Mutating a helical minibinder against a GIY-YIG domain protein

A cysteine, flanked by alanine and leucine, lies in a helix near the N-terminus of the target, a GIY-YIG domain-containing protein from the Terrabacteria group. The binder is a 65-residue minibinder with two helices. All structures here are computed, and every verdict on binding comes from a model's rating of the interface rather than a measurement.

Target: MTNITWAGVVTVTDDRYAMLACLAGQWLVEPQPEPIPIGEESGYEDKAIYIAVNRNGNACYCGKTAPTRVLNRGAAATRLSQHVNESESKRDEWVEYWVIPLHDATPGHVVSALEKTVAARLGIPLVHRTRMPRQRT

Starting binder: MKKLSKKERLKIYKKKRAEIFHRASLAVQKKADEEGLNDEEFEREAVKAFKEARKEVKEEWKKLQ

In silico complex, binder last:
């Protein structure tokens, strides 16, 4: 049984993606500024934040990758395949995904914090939310 | 002009593209830290930086044609 957090009310535009990607700061690598159809490869990233969208481009889910055992294959595409294979509703509703690829050296706690921040900016509730690190100057 | 293969041009392009976006993202973060940008200001700067980065990436690709 999976937790499906589905709202589909915030649209991911090119401008919205740019803002979300910049939250990655120094950890951002080659961004893919267009959404990818589910079922297609995302590149070769090992660490990323991904955003599943429905037919209207509205954000339905935000997640993070885990390391893949398959070299030269994108971890985001792997996670999206797992989601749609285990959930008929995700398979029916999700059509594309956006990827914010992260440098392989990105610490795990940074990836988790980015996931939560991105989900919050998209209005997607996370059942496993933890506190964000506060920016300081 | 010249005669790099399409594969070689694509490799150079991808490296320059990654450098351009990395620099853009870093610059937005640095400005946010130095000036104390709120969320709206951060978003505005991020959109601006990405638009400028995309233009720069297009010019790098043109140079490789």
């Amino acid at each position: 049984m999976t937790n499906i957090t589905w709202a589909g009310v915030v649209t991911v535009t090119d401008d919205r993606y740019a803002m979300l990607a910049c939250l990655a700061g120094q950890w951002l690598v080659e961004p893919q500024p267009e959404p990818i159809p589910i079922g297609e490869e995302s590149g070769y990233e090992d660490k990323a934040i991904y955003i599943a969208v429905n037919r209207n481009g509205n954000a339905c889910y935000c997640g993070k990758t885990a390391p893949t055992r398959v070299l030269n294959r994108g971890a985001a595409a792997t996670r999206l395949s797992q989601h749609v294979n285990e959930s008929e509703s995700k398979r029916d509703e999700w059509v594309e995904y956006w990827v914010i690829p992260l440098h392989d050296a990105t610490p795990g706690h940074v990836v988790s914090a980015l996931e939560k921040t991105v989900a919050a900016r998209l209005g997607i509730p996370l059942v496993h939310r933890t506190r964000m690190p506060r920016q300081r100057t | 002009m010249k005669k790099l293969s399409k594969k070689e041009r694509l490799k150079i392009y991808k490296k320059k593209r990654a450098e351009i976006f990395h620099r853009a993202s870093l610059a937005v973060q640095k400005k946010a830290d130095e000036e104390g940008l709120n969320d709206e200001e951060f978003e505005r700067e991020a959109v601006k930086a990405f638009k400028e980065a995309r233009k720069e990436v297009k010019e790098e690709w043109k140079k490789l044609q």

Each round mutates the working design, the best binder so far, and is judged against it. Mutations are always in the binder, and the starting sequence is the first working design.

Problem. Round 1 puts glycine in place of Phe21 and threonine in place of Gln29 in the first helix, and methionine in place of Phe50 in the second. How does it fare?

Solution. Predicted binding is reduced. The model places neither the starting binder nor this variant on the target with confidence, so contacts cannot explain the drop.

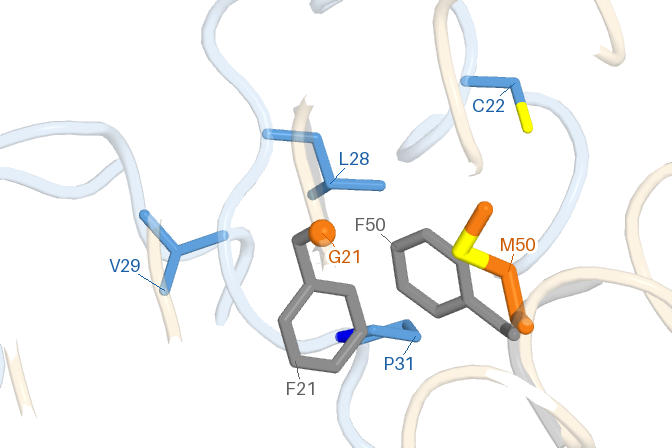
Binder mutations Phe50 to methionine and Phe21 to glycine near target Cys22, Leu28 and Pro31, with the old binder overlaid on the new pose, old side chains gray, new ones orange and target residues blue. The close-ups each come from a single predicted structure, whose polar contacts are dashed; the text counts only contacts that most of the models share.

Problem. Round 2 tries lysine in place of Phe21. What does trading a ring for a charge do?

Solution. The variant underperforms in silico. This single mutation shows phenylalanine is preferred to lysine here, but without a reliable pose the reason is unknown.

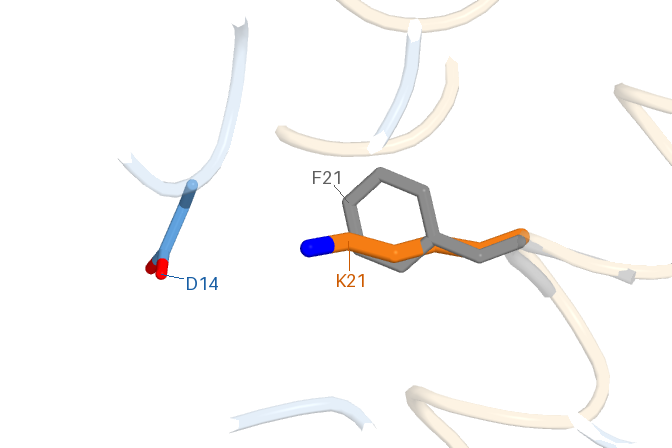
Lysine for binder Phe21, overlaid with the old binder, near target Asp14.

Problem. What follows in round 3 from phenylalanine in place of Ala46, in the second helix?

Solution. It is inferior by the score. The added hydrophobic bulk brings no dependable docking position.

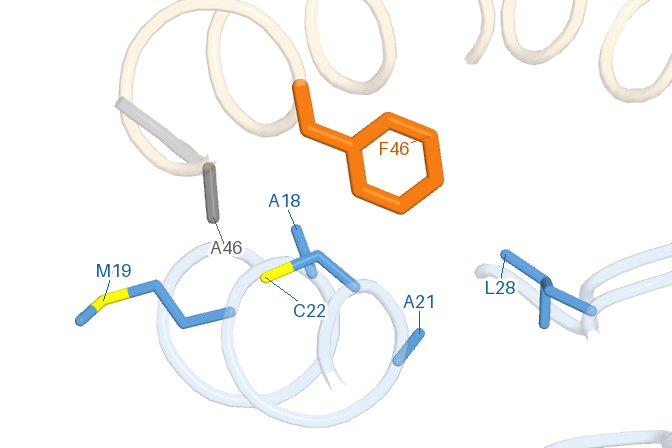
Phenylalanine for binder Ala46, with target Ala18, Met19 and Cys22.

Problem. Round 4 has glycine in place of Phe50. Is the binder better or worse without this side chain?

Solution. Predicted binding is reduced. Glycine offers little packing surface and tends to loosen helices, but with the placement unresolved, either explanation is a guess.

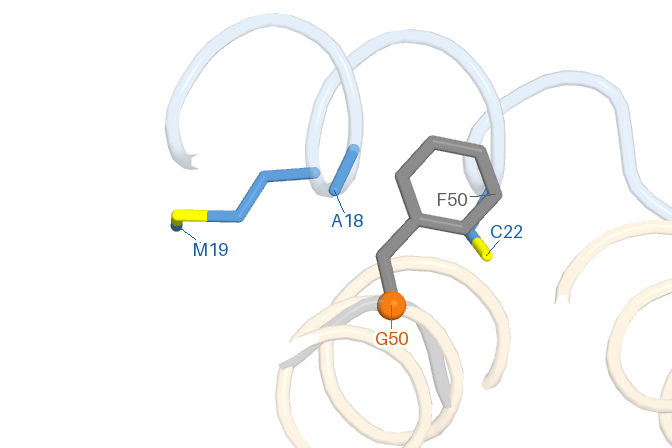
Glycine for binder Phe50, overlaid with the old binder, near target Ala18, Met19 and Cys22.

Problem. Round 5 combines arginine in place of Phe21, serine in place of Asp33 and phenylalanine in place of Arg54. What results?

Solution. The combination underperforms in silico. It alters charges on both helices, yet yields no trustworthy complex to interpret.

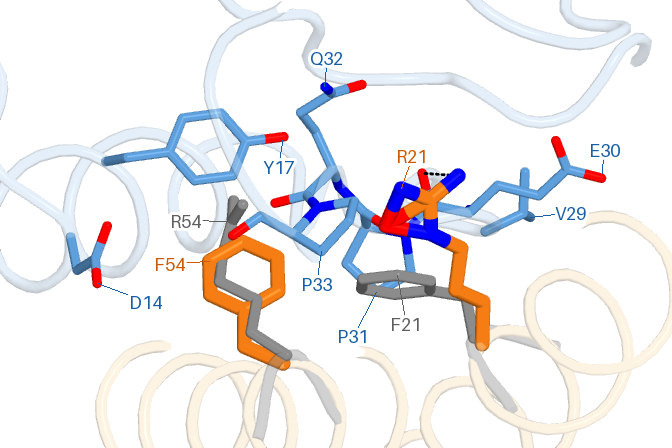
Arginine for binder Phe21 and phenylalanine for Arg54, overlaid with the old binder, near target Tyr17, Glu30 and Pro31.

Problem. Round 6 brings glutamate in place of His22 and lysine in place of Leu26, a turn apart on the first helix, plus glycine in place of Ala46. How do they compare?

Solution. Together they are inferior by the score. The binding mode stays uncertain, and no one mutation can be blamed.

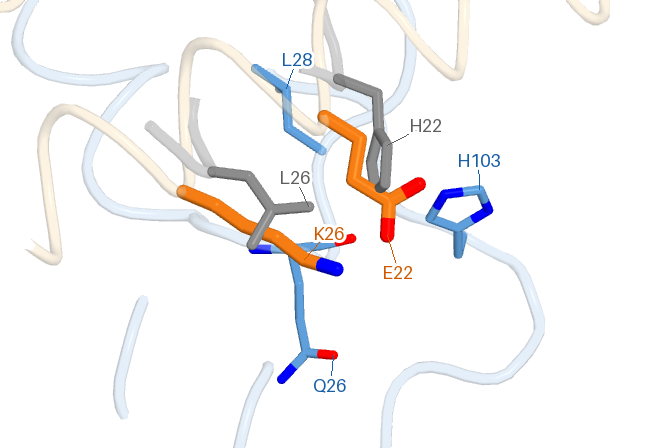
Glutamate for binder His22 and lysine for Leu26, with target Gln26, Leu28 and His103.

Problem. What happens in round 7, with methionine in place of Phe21, lysine in place of Leu26 and glycine in place of Ala46?

Solution. Predicted binding is reduced. Two mutations are shared with round 6, which casts suspicion on them, but neither is isolated and the pose is again unreliable.

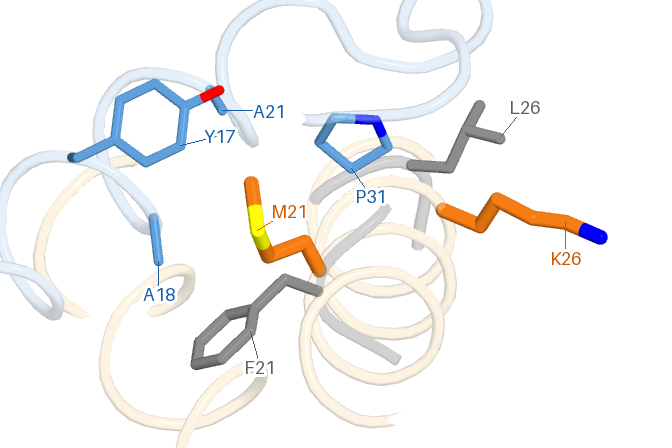
Methionine for binder Phe21 and lysine for Leu26, overlaid with the old binder, near target Tyr17, Ala21 and Pro31.

Problem. Round 8 uses serine in place of Leu26, arginine in place of Ala46 and phenylalanine in place of Val47. What is the verdict?

Solution. The variant underperforms in silico. Enlarging two neighbors on the second helix while shrinking a residue on the first leaves the docking in doubt. The starting binder remains the working design.

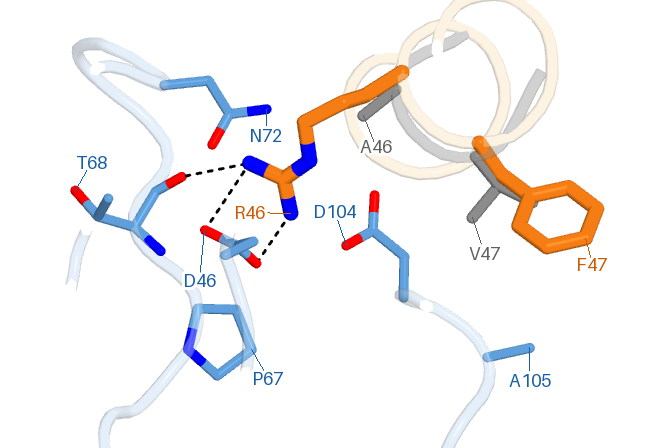
Arginine for binder Ala46 and phenylalanine for Val47, overlaid with the old binder, near target Asp46, Pro67 and Asp104.

Problem. Round 9 sets methionine in place of His22. What does this do?

Solution. Predicted binding is greatly improved. The binder now has a confident pose, with Met22 resting against target Gln26, in the loop after the helix that carries target Cys22. A flexible, nonpolar chain probably fits this surface better than histidine's rigid, polar ring. Met22 enters the working design.

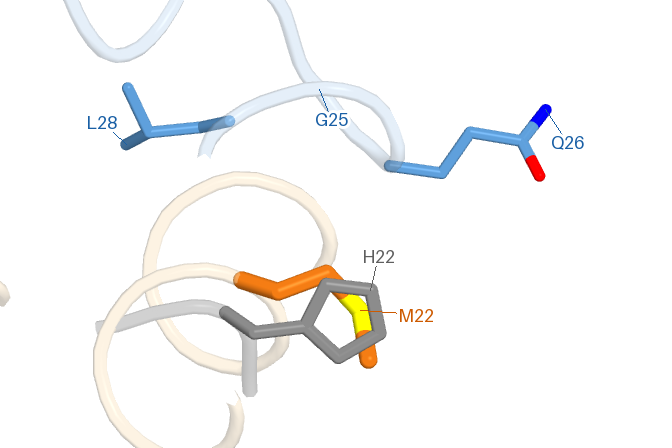
Methionine for binder His22, with target Gly25, Gln26 and Leu28.

Problem. How does round 10 fare, with glutamine in place of Met22?

Solution. It is inferior by the score. Glutamine hydrogen-bonds to the backbone of target Leu28 but gives up the packing against target Gln26. The two side chains are similar in length, which suggests that nonpolar contact is worth more here than the hydrogen bond. Met22 stays.

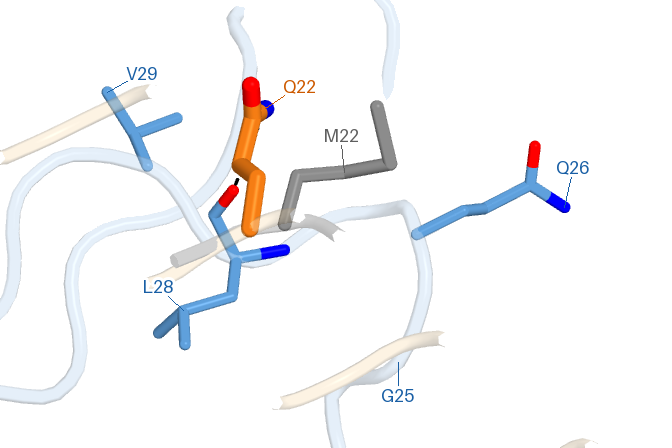
Glutamine for binder Met22, with target Gln26, Leu28 and Val29.

Problem. Round 11 introduces serine in place of Arg17 on the first helix, with isoleucine in place of Phe50 and arginine in place of Lys51 on the second. What is the effect?

Solution. The variant outperforms the working design in silico. Where Arg17 lay against target Glu30, Ser17 hydrogen-bonds to it. Ile50 keeps the phenylalanine's contacts with target Ala18 and Cys22 but leaves target Ala21, Leu28 and Pro31. Arg51 forms a salt bridge with target Asp15, whereas the lysine had no lasting partner.

Elsewhere, binder Tyr13 gains a hydrogen bond to target Glu30, and binder Phe21 settles against target Leu28 and Glu30. The smaller side chains may let the first helix sit closer to the loop, though credit cannot be divided. All three mutations are carried forward.

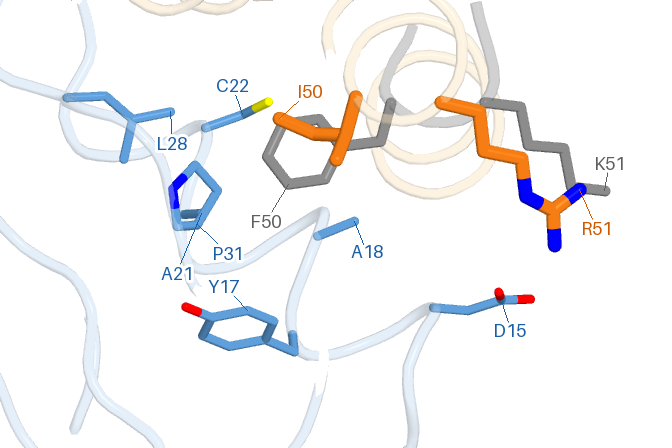
Isoleucine for binder Phe50 and arginine for Lys51, with target Asp15, Ala18, Cys22 and Leu28.

Problem. What comes of reversing a charge in round 12, with aspartate in place of Arg54?

Solution. Predicted binding is sharply reduced. Arginine hydrogen-bonds to the backbone of target Pro31 and Gln32. Aspartate cannot donate those bonds, and its negative charge lands near target Glu30, where repulsion is likely. Binder Tyr13 gains packing against that glutamate, but binder Leu26 loses touch with target Gly25.

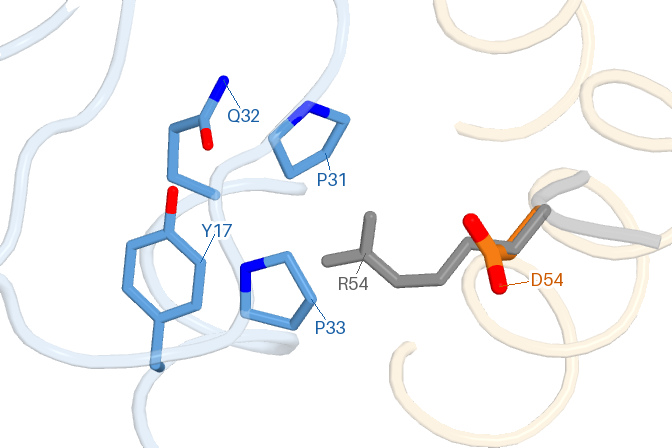
Aspartate for binder Arg54, with target Pro31, Gln32 and Pro33.

Problem. Round 13 alters the second helix with aspartate in place of Phe42, leucine in place of Ala46 and methionine in place of Arg51. How does it do?

Solution. It is far inferior by the score, and the model can no longer place the binder reliably. In the working design, Phe42 covers target Met19, Cys22 and Leu23, Ala46 fits against target Met19 and Cys22, and Arg51 pairs with target Asp15. Charge on a hydrophobic patch, crowding and a lost salt bridge could each contribute.

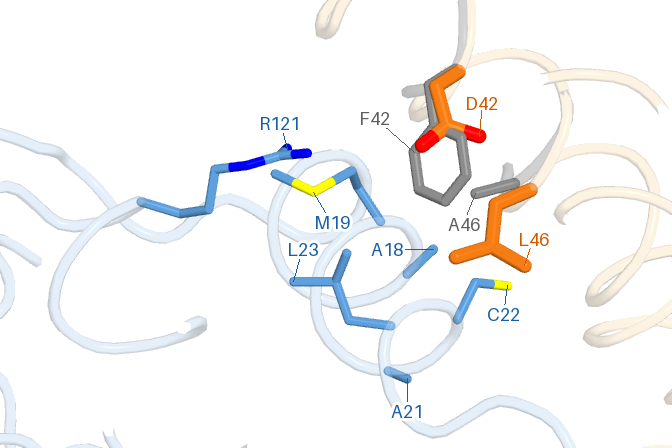
Leucine for binder Ala46 and aspartate for Phe42, laid onto the earlier pose, with target Met19, Cys22 and Leu23.

Problem. Round 14 places arginine in place of Ser17, leucine in place of Ile50 and valine in place of Arg54. What changes?

Solution. The variant underperforms badly in silico. Arg17 replaces serine's hydrogen bond to target Glu30 with packing and a salt bridge, and Leu50 touches the same residues as isoleucine. Val54, however, has no stable contact, so the backbone bonds to target Pro31 and Gln32 vanish, as in round 12. Binder Tyr13 also loses target Glu30, binder Phe21 loses target Leu28, and binder Leu26 loses target Gly25. The new salt bridge apparently cannot compensate.

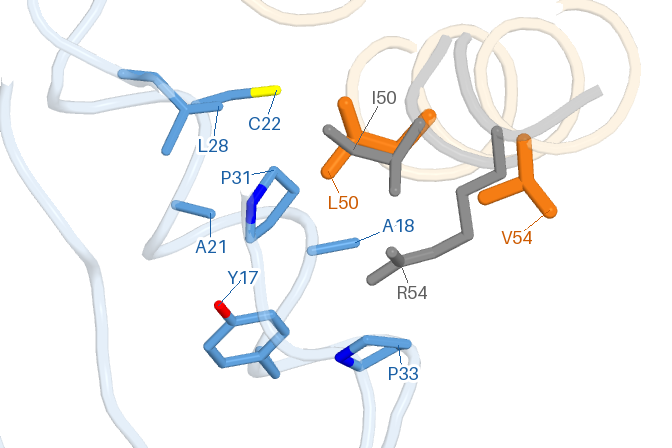
Leucine for binder Ile50 and valine for Arg54, with target Ala18, Cys22 and Pro31.

Problem. What about round 15, with arginine in place of Ser17, arginine in place of Met22 and isoleucine in place of Val47?

Solution. Predicted binding is much reduced. Locally little looks amiss: Arg17 pairs with target Glu30, Arg22 still lies against target Gln26, and Ile47, like valine, touches target Asp15. Yet binder Tyr13, Phe21 and Leu26 lose the same contacts as in round 14. The shared Arg17 may hold the first helix off the loop, but it is not tested alone.

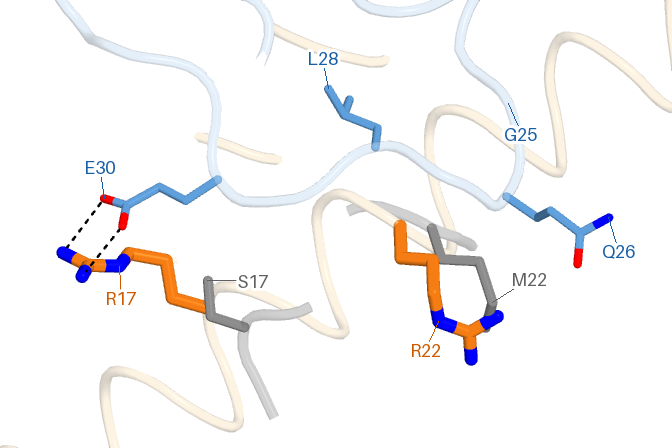
Arginine for both binder Met22 and Ser17, with target Gln26, Leu28 and Glu30.

Problem. Round 16 tests tyrosine in place of Ala46. How does a large ring compare with a methyl group?

Solution. It is inferior by the score, by a wide margin, and the pose becomes uncertain. Alanine sits against target Met19 and Cys22, where there is probably no room for a ring. That reading fits the earlier phenylalanine, leucine and arginine variants. Glycine appears only in losing combinations, so nothing suggests going smaller.

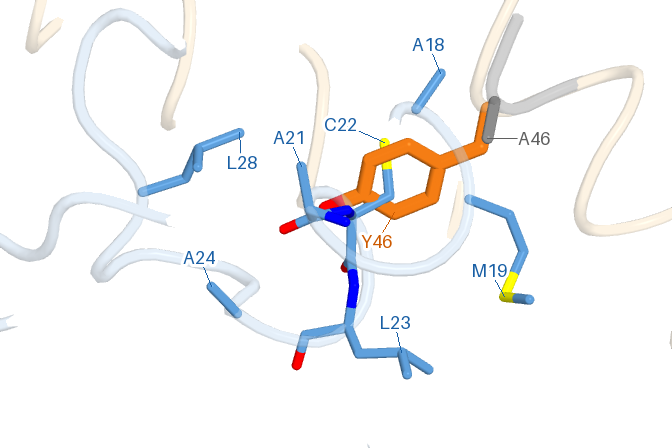
Tyrosine for binder Ala46, laid onto the earlier pose, with target Ala18, Met19 and Cys22.

Problem. Round 17 swaps one hydrophobic residue for another, with leucine in place of Phe21. What is the outcome?

Solution. The variant falls far short of the working design in silico and has no dependable pose. Phenylalanine spans the target loop across Leu28, Val29, Glu30 and Pro31. Its broad, flat ring seems to matter beyond simple hydrophobicity, consistent with the losing glycine, lysine, arginine and methionine variants.

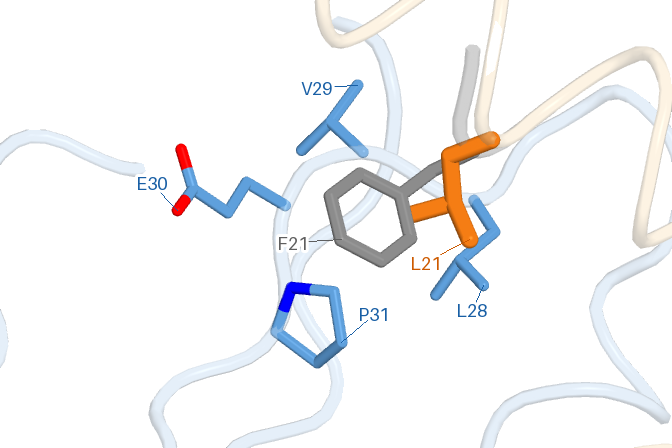
Leucine for binder Phe21, laid onto the earlier pose, with target Leu28 through Pro31.

Problem. Round 18 has arginine in place of Met22, phenylalanine in place of Leu26 and phenylalanine in place of Ile50. How do the larger side chains fare?

Solution. Predicted binding is heavily reduced. Arg22 stays against target Gln26 and adds a hydrogen bond to its backbone, but Phe26 only grazes target Gly25 and Gln26, where leucine sat snugly. Phe50 reaches target Ala21, Leu28 and Pro31 again, while binder Phe21 loses target Leu28 and Glu30 and binder Tyr13 loses its hydrogen bond. With round 11, this suggests that rings at 21 and 50 compete for space, though the other mutations may share the blame.

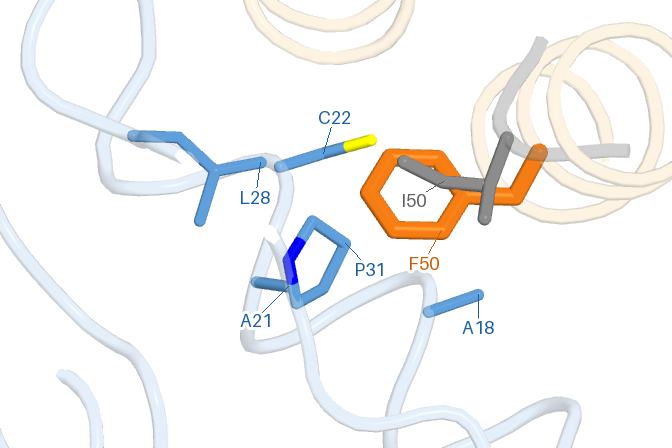
Phenylalanine for binder Ile50, with target Ala21, Cys22, Leu28 and Pro31.

Problem. What results in round 19 from glycine in place of Ser17, asparagine in place of Asp39 and isoleucine in place of Val47?

Solution. The variant is far inferior by the score and cannot be docked with confidence. Glycine lacks the hydroxyl that bonds to target Glu30, asparagine lacks the charge that pairs Asp39 with target Arg121, and isoleucine adds bulk beside target Asp15. Their separate effects are unknown.

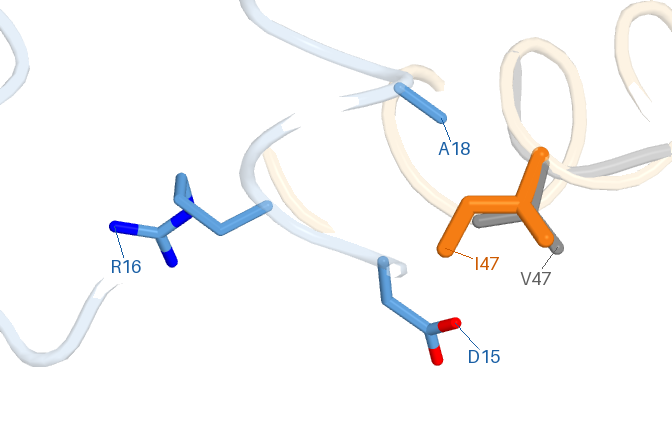
Isoleucine for binder Val47, laid onto the earlier pose, with target Asp15, Arg16 and Ala18.

The best design overall comes from round 11 and carries Ser17, Met22, Ile50 and Arg51. Its modelled interface is confident, and its predicted binding is greatly improved over the start.

Final binder: MKKLSKKERLKIYKKKSAEIFMRASLAVQKKADEEGLNDEEFEREAVKAIREARKEVKEEWKKLQ

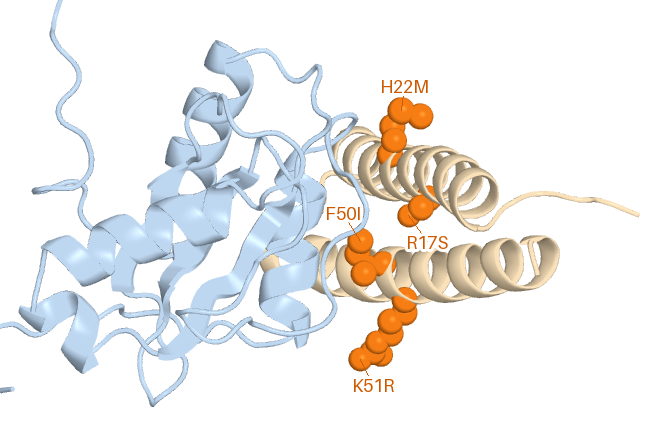
The whole final complex, target pale blue and binder pale orange, with side chains that differ from the start as orange spheres.

The predictions favor a binder that surrounds target Cys22 with closely fitted side chains. On the binder's second helix, that means aromatic Phe42, small Ala46 and medium-sized Ile50. From the first helix, Val28 adds packing, while Ser25 and Gln29 hydrogen-bond to the target backbone around the cysteine. Along the target's following loop, the model prefers a ring at binder position 21, flexible nonpolar methionine at 22 and leucine at 26.

Around this core, the predictions favor hydroxyls at binder positions 13 and 17 for target Glu30, and arginine at 54 for the loop backbone. Binder Arg51, Glu43 and Asp39 form salt bridges with target Asp15, Arg16 and Arg121, respectively, although Glu43 also sits near the like-charged Asp15.

Single mutations give the clearest evidence: keep Phe21, Met22 and Arg54, and avoid bulk at 46 and negative charge at 54. Combined mutations argue more tentatively against arginine at 17 or 22 and rings at 26 or 50. The predictions do not favor a new salt bridge or hydrogen bond that comes at the expense of packing against the loop.